Student: The target is a STAS domain-containing protein from Alteromonadales, possibly just one domain of it: MINLANAQAHKIVSLPNDFSGFAVDGFKDEFEGLVDTDTDFIILDFSKTEFIDSSGIGAVVFLYKRIEKKSHKLSLLNVTGQPFKLMNLLRVDKTIPFIDSI

The starting binder is a nanobody: EVQLVESGGGVVQPGGSLRLSCAASGFTFKSAINIWYRQAAGIERELIASIFSGLPPYYVDSVKGRFTISRDNSENTMYLQMNSLRAEDTGLYYCASIVVRRGGGGGLMEDYWGQGTLVTVSS

Backbone model:
């Protein structure tokens, strides 16, 4: 009953357990590709992510702003634990949608 | 012991300027996420400016162009330069710092807050 439109329209990137410093640098090219993709709906999957720092937050916010300029959508999937607490304190959830399912 | 101490608040006429300071001890600002909040009477605390690694400073729309956040890592002090002050800028201004660390099974987070410094913009 319901899965068809979402399954075809999404580009999903799974973030690692530790999304800080060195890990963020390793995602630089992949994030550039998300900005250039033809897909209107982009998802960062935090299901495995237990740690984020200022570099990780900065990368996510920078990605959001670039995607928004192209009138595409970024959503953050399964944000929990420390990443949720930090993003909530910084009001990231007021800007970038948090979702629990695709 | 971590401590944040705000200073520089006071009474000022509309159109005036103030510079708030937040001095940190027990940690270094360079490794933390640094934020100014304000709270007007009867309203929830509002994030107004922050410094993120790798990005320009963030400002809410109501203060863009009038307020400038900065920090001096050698003095372990953060600043908020407030220009063109308006009556709606009246409130208690807090500095906050968020330190994140890896734990054994996930992330740890500590948020530190100052006591606040009062800014009154009075016509």
């Amino acid at each position: 009953m319901i899965n068809l439109a979402n399954a075809q329209a999404h580009k999903i990137v799974s973030l690692p357990n530790d999304f800080s410093g060195f890990a963020v640098d390793g995602f630089k090219d992949e994030f550039e590709g998300l900005v250039d993709t033809d897909t209107d709906f982009i998802i960062l999957d935090f299901s495995k992510t237990e740690f984020i720092d200022s570099s990780g937050i900065g990368a996510v916010v920078f990605l959001y702003k670039r995607i928004e300029k192209k009138s595409h959508k970024l959503s953050l999937l399964n944000v929990t634990g420390q990443p949720f607490k930090l993003m909530n304190l910084l009001r990231v959830d007021k800007t970038i949608p948090f979702i629990d399912s695709i | 012991e971590v401590q944040l101490v705000e200073s520089g608040g006071g009474v000022v006429q509309p159109g005036g300027s103030l510079r708030l300071s937040c001095a940190a001890s027990g940690f270094t600002f360079k490794s933390a996420i640094n934020i100014w909040y304000r709270q007007a009477a009867g309203i929830e605390r509002e994030l107004i400016a922050s410094i993120f690694s790798g990005l320009p400073p963030y400002y809410v729309d109501s203060v863009k162009g009038r307020f400038t956040i900065s920090r001096d890592n050698s003095e372990n002090t953060m600043y908020l330069q407030m220009n063109s002050l308006r009556a709606e800028d009246t409130g208690l201004y807090y500095c906050a710092s968020i330190v994140v660390r890896r734990g054994g099974g996930g992330g740890l987070m500590e948020d530190y807050w100052g006591q606040g410094t009062l800014v009154t913009v009075s016509s």

Where do they meet?

Tutor: At a largely hydrophobic target patch, including helix residues Ser54, Ile57, Leu86, Leu89 and Leu90 and loop residues Phe51 and Asp53. All structures and binding outcomes here are computed, not measured. Numbering runs sequentially along each chain, without an antibody scheme.

Student: The first round changes valine 100 to phenylalanine in CDR3, where valine touches target Phe51 and Asp53. Is this variant predicted to bind more strongly?

Tutor: Yes, it appears to bind far more strongly, and becomes the working design. Phe100 keeps both contacts and adds target Ser54 and Leu86. The ring probably fills space that valine leaves empty, outweighing a backbone hydrogen bond lost elsewhere.

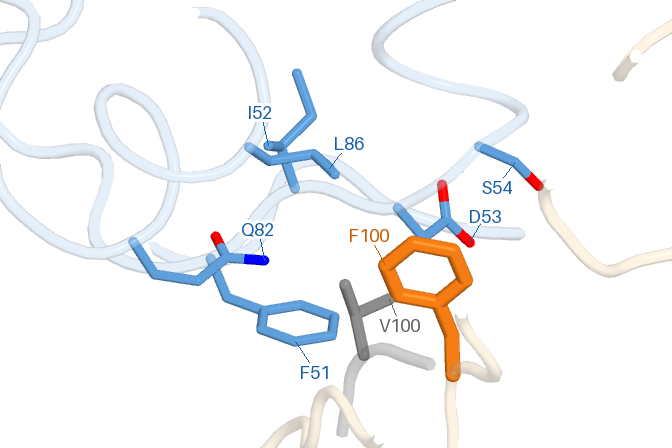
Valine 100 (gray) to phenylalanine (orange), with target Phe51, Asp53, Ser54 and Leu86 in blue. Dashes in these pictures mark polar contacts in a single prediction; the description keeps to bonds found in a majority of the models.

Student: In CDR2, Phe52 now rests against target Ser54. What's phenylalanine 52 to isoleucine likely to do to binding?

Tutor: Likely enhance it, so the change is kept. Isoleucine touches the same serine, leaving the gain unexplained by contacts.

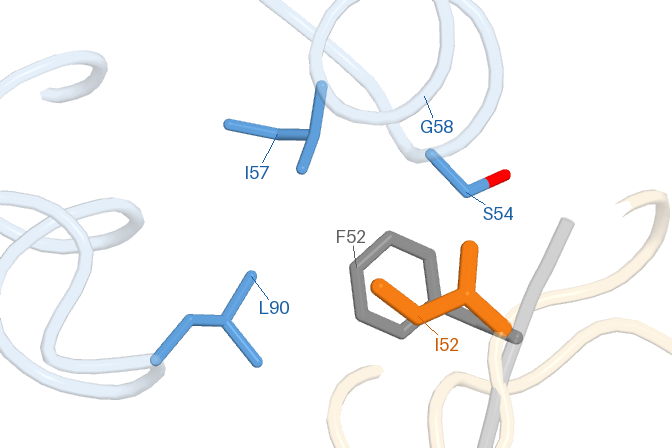
Phenylalanine 52 to isoleucine, near target Ser54 and Ile57.

Student: CDR3's Arg102 forms a salt bridge with target Asp18 and a hydrogen bond to Ser20. How would you characterise the impact of arginine 102 to lysine on the bound state?

Tutor: The modelled bound state is essentially unaltered, so arginine stays. Lysine makes both interactions, suggesting either positive side chain serves.

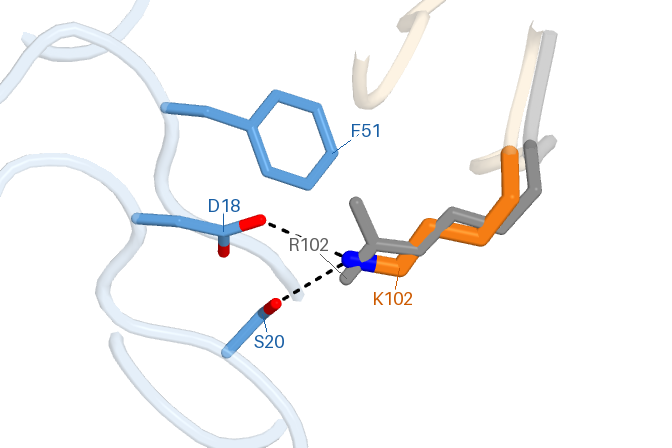
Arginine 102 to lysine, near target Asp18 and Ser20.

Student: CDR3's Ile98 lies against target Leu86 and Leu89. Is isoleucine 98 to tyrosine predicted to strengthen binding?

Tutor: No, binding appears far weaker than the working design's. No reliable pose emerges; perhaps the ring is too bulky beside those leucines.

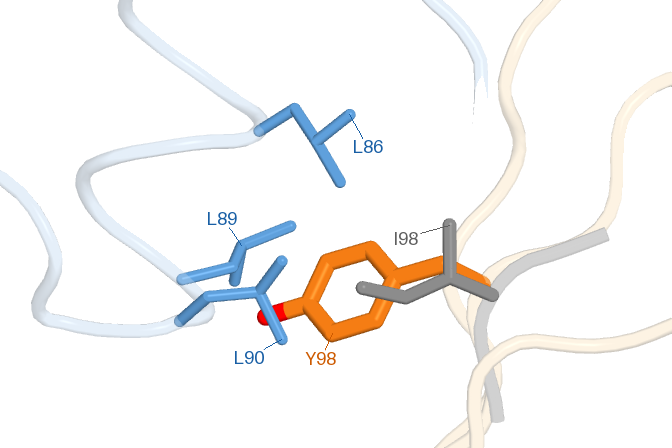
Isoleucine 98 to tyrosine, overlaid on the earlier pose, with target Leu86 and Leu89.

Student: Binder Phe100 touches target Phe51, Asp53, Ser54 and Leu86. What's phenylalanine 100 to serine likely to do to binding?

Tutor: Likely diminish it greatly. Serine hydrogen-bonds to the target's Gln82 and Ile52 backbone but loses Ser54 and Leu86. Those bonds apparently cannot replace a buried ring.

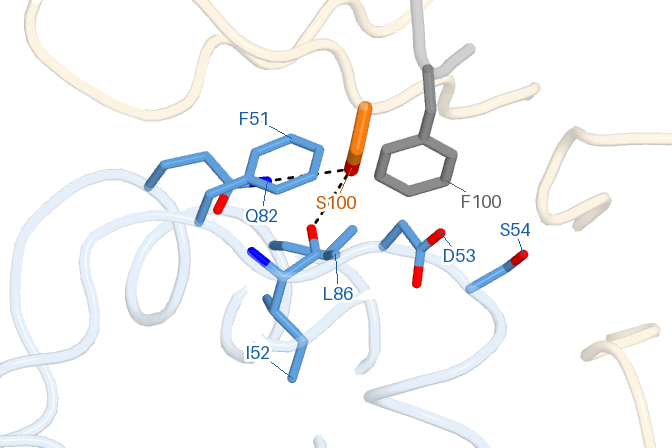
Phenylalanine 100 to serine, near target Ile52, Ser54, Gln82 and Leu86.

Student: CDR3's Asp111 forms a salt bridge with target Lys85 and touches Leu89. How does aspartate 111 to tryptophan affect the bound state?

Tutor: It is predicted to be destabilised. Tryptophan keeps the leucine contact without the bridge, while binder Tyr37 and Arg45 lose hydrogen bonds to the target. Its bulk may unsettle those framework contacts.

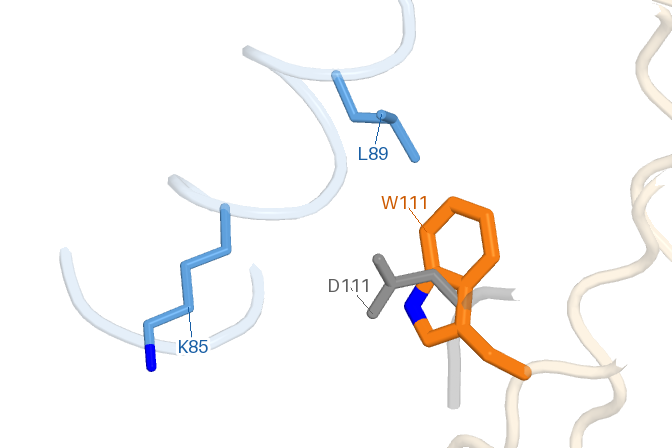
Aspartate 111 to tryptophan, beside target Lys85 and Leu89.

Student: CDR3's Met109 nestles against target Gln82, Lys85 and Leu86. Is methionine 109 to tyrosine predicted to tighten binding?

Tutor: No, it appears to weaken binding sharply. Tyrosine keeps Gln82 and Leu86 but loses Lys85, whose salt bridge to binder Asp111 also disappears. A rigid ring may fit poorly where flexible methionine adapts.

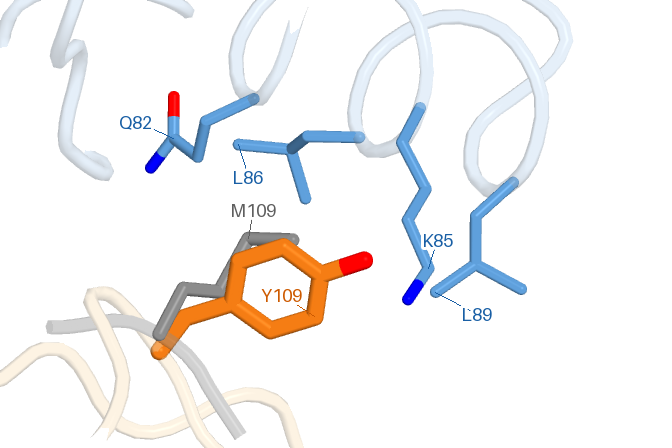
Methionine 109 to tyrosine, near target Gln82, Lys85 and Leu86.

Student: Back at the binder ring spanning target Phe51, Asp53, Ser54 and Leu86, what's phenylalanine 100 to leucine likely to do to binding?

Tutor: Likely reduce it substantially. Leucine misses Ser54, the pose shifts, and binder Ile33 and Ile35 lose target Leu90. Hydrophobicity alone seems insufficient.

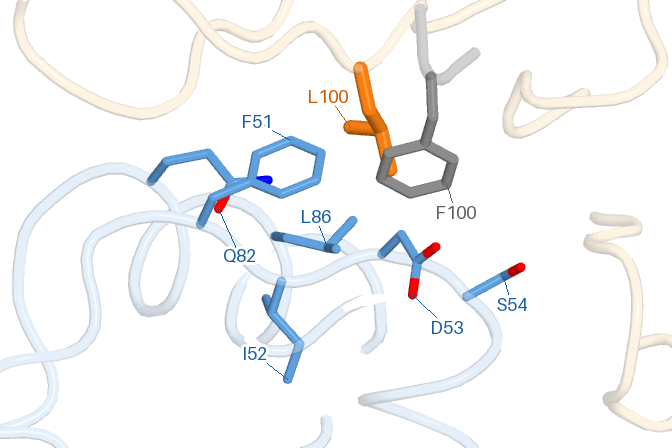
Phenylalanine 100 to leucine, near target Phe51, Ser54 and Leu86.

Student: Starting from those same ring contacts, what impact does phenylalanine 100 to isoleucine have on the bound state?

Tutor: The computed complex is strongly destabilised. Isoleucine retains the other three contacts but, like valine, serine and leucine, misses target Ser54. The ring's reach and flat shape probably matter, and Phe100 stays.

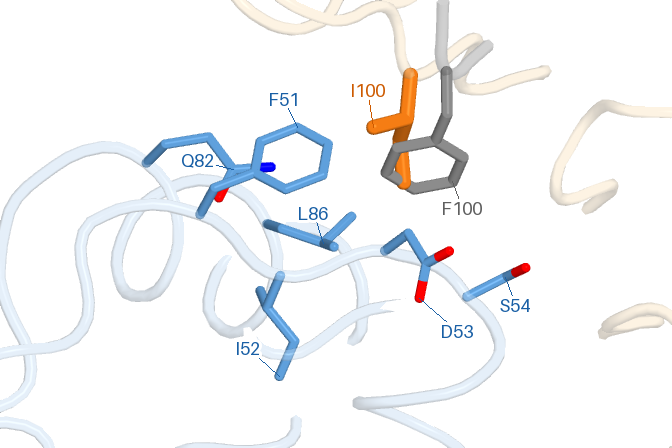
Phenylalanine 100 to isoleucine, near target Phe51, Asp53 and Ser54.

Student: Binder Ile52 touches target Ser54. Is the isoleucine 52 to leucine variant predicted to bind more strongly?

Tutor: No, it appears comparable, so isoleucine remains. Leucine touches target Ile57 instead, apparently an even trade.

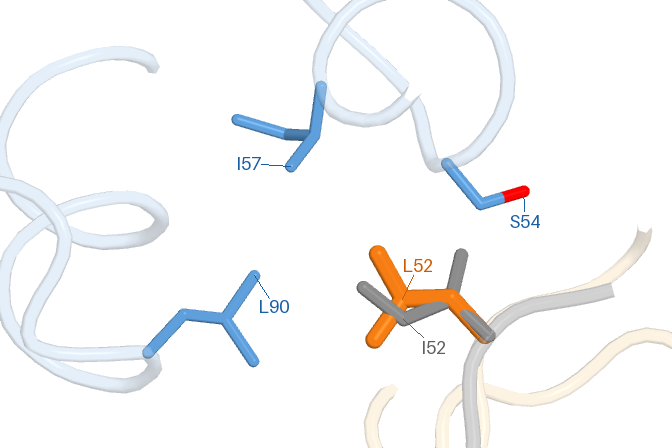
Isoleucine 52 to leucine, beside target Ser54 and Ile57.

Student: CDR1's Ile35 leans on target Leu90. What's isoleucine 35 to tyrosine likely to do to binding?

Tutor: Likely diminish it severely. The binder cannot be placed with confidence, so crowding against that leucine is only a guess.

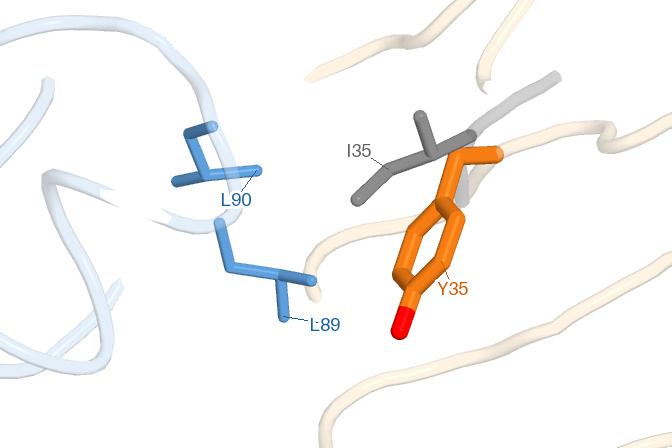
Isoleucine 35 to tyrosine, near target Leu89 and Leu90.

Student: How would you characterise the impact of methionine 109 to glutamate, given methionine's contacts with target Gln82, Lys85 and Leu86?

Tutor: The predicted bound state is destabilised. Glutamate hydrogen-bonds to Gln82 but gives up the packing, and binder Tyr37 and Arg45 lose their hydrogen bonds. A carboxylate probably suits this partly nonpolar surface poorly, despite the nearby lysine.

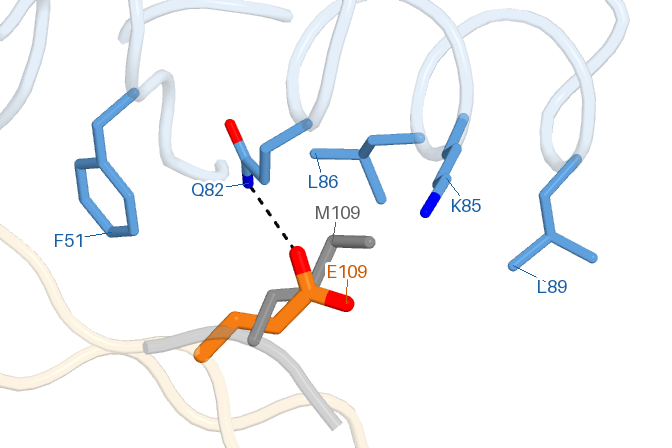
Methionine 109 to glutamate, near target Gln82, Lys85 and Leu86.

Student: CDR1's Ile33 contacts target Ser54 and Leu90. Is isoleucine 33 to threonine predicted to improve binding?

Tutor: No, binding appears much weaker, and there is no trustworthy pose to inspect. Smaller, polar threonine may cover the leucine inadequately.

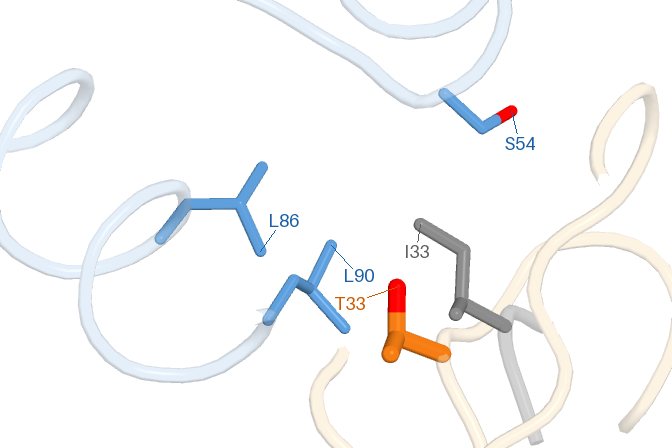
Isoleucine 33 to threonine, near target Ser54, Leu86 and Leu90.

Student: What's isoleucine 98 to tryptophan, at the contact with target Leu86 and Leu89, likely to do to binding?

Tutor: Likely weaken it greatly. As with tyrosine here, the binder's placement is uncertain. Both results suggest too little room for a large aromatic.

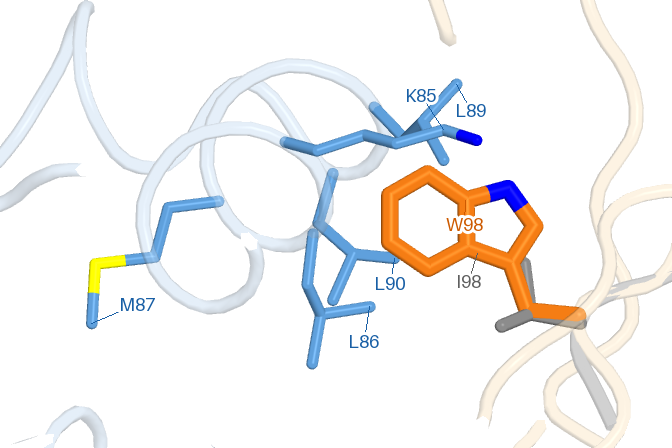
Isoleucine 98 to tryptophan, overlaid on the earlier pose, with target Leu86, Leu89 and Leu90.

Student: Binder Asp111 still pairs with target Lys85 and touches Leu89. How does aspartate 111 to proline affect the bound state?

Tutor: The modelled complex is stabilised, and proline joins the working design. It loses the salt bridge and only grazes Leu89, but binder Ile52 moves from target Ser54 to Ile57, and binder Leu55 gains target Phe62. Proline may restrain CDR3 in a favourable shape.

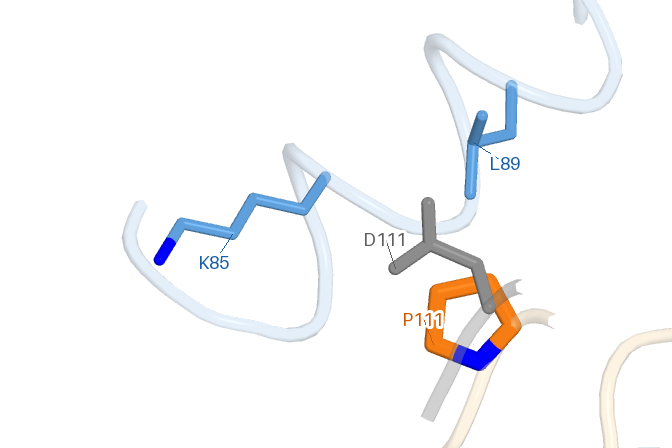
Aspartate 111 to proline, beside target Lys85 and Leu89.

Student: In this working design, Met109 still meets target Gln82, Lys85 and Leu86. Is methionine 109 to glycine predicted to strengthen binding?

Tutor: No, binding appears far weaker. Glycine merely brushes Leu86, though binder Leu108 gains a backbone hydrogen bond to target Gln82. Removing the side chain probably leaves a gap and loosens the loop.

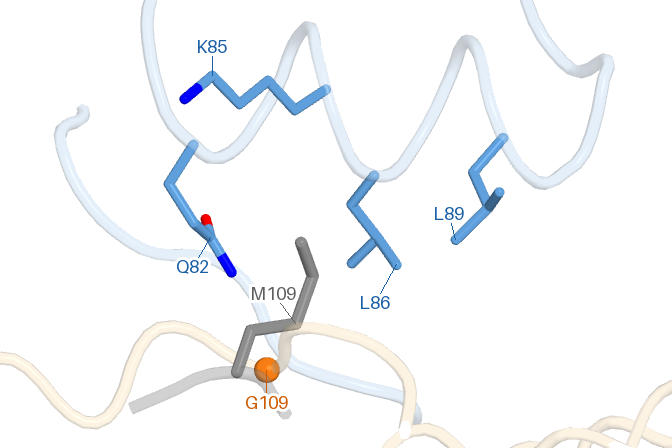
Methionine 109 to glycine, near target Gln82, Lys85 and Leu86.

Student: Which design ranks highest overall?

Tutor: The one combining valine 100 to phenylalanine, phenylalanine 52 to isoleucine and aspartate 111 to proline. It has a confidently modelled interface and is predicted to bind far better than the start.

Its sequence is: EVQLVESGGGVVQPGGSLRLSCAASGFTFKSAINIWYRQAAGIERELIASIISGLPPYYVDSVKGRFTISRDNSENTMYLQMNSLRAEDTGLYYCASIVFRRGGGGGLMEPYWGQGTLVTVSS

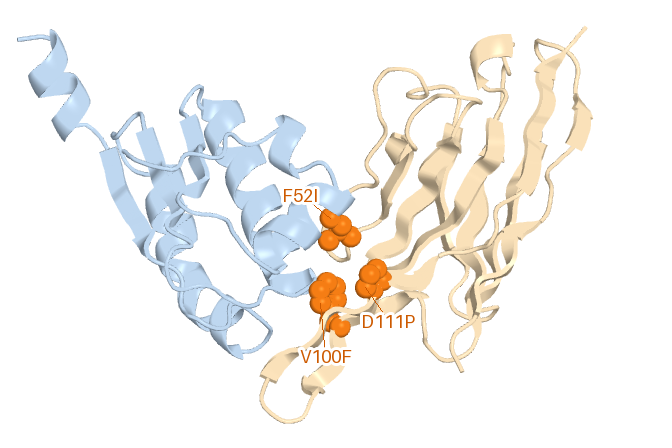
The final complex, with the target pale blue, the binder pale orange and side chains differing from the start as orange spheres.

Student: What does this target want from a binder?

Tutor: The predictions favour closely fitted hydrophobic side chains. In CDR3, that means Phe100 reaching across target Phe51, Asp53, Ser54 and Leu86, and flexible Met109 lying along target Gln82, Lys85 and Leu86. Binder Ile33, Ile35 and Ile98 cover the target's Leu86, Leu89 and Leu90 between them, supported by framework contacts.

They also favour isoleucine or leucine at binder position 52 and proline at 111, even at the cost of a salt bridge, while arginine and lysine serve about equally at 102. They argue against large aromatics at 35, 98, 109 and 111, smaller nonaromatic residues at 100, threonine at 33, and glutamate or glycine at 109. At 100 and 109, they prefer keeping the packing to trading it for hydrogen bonds.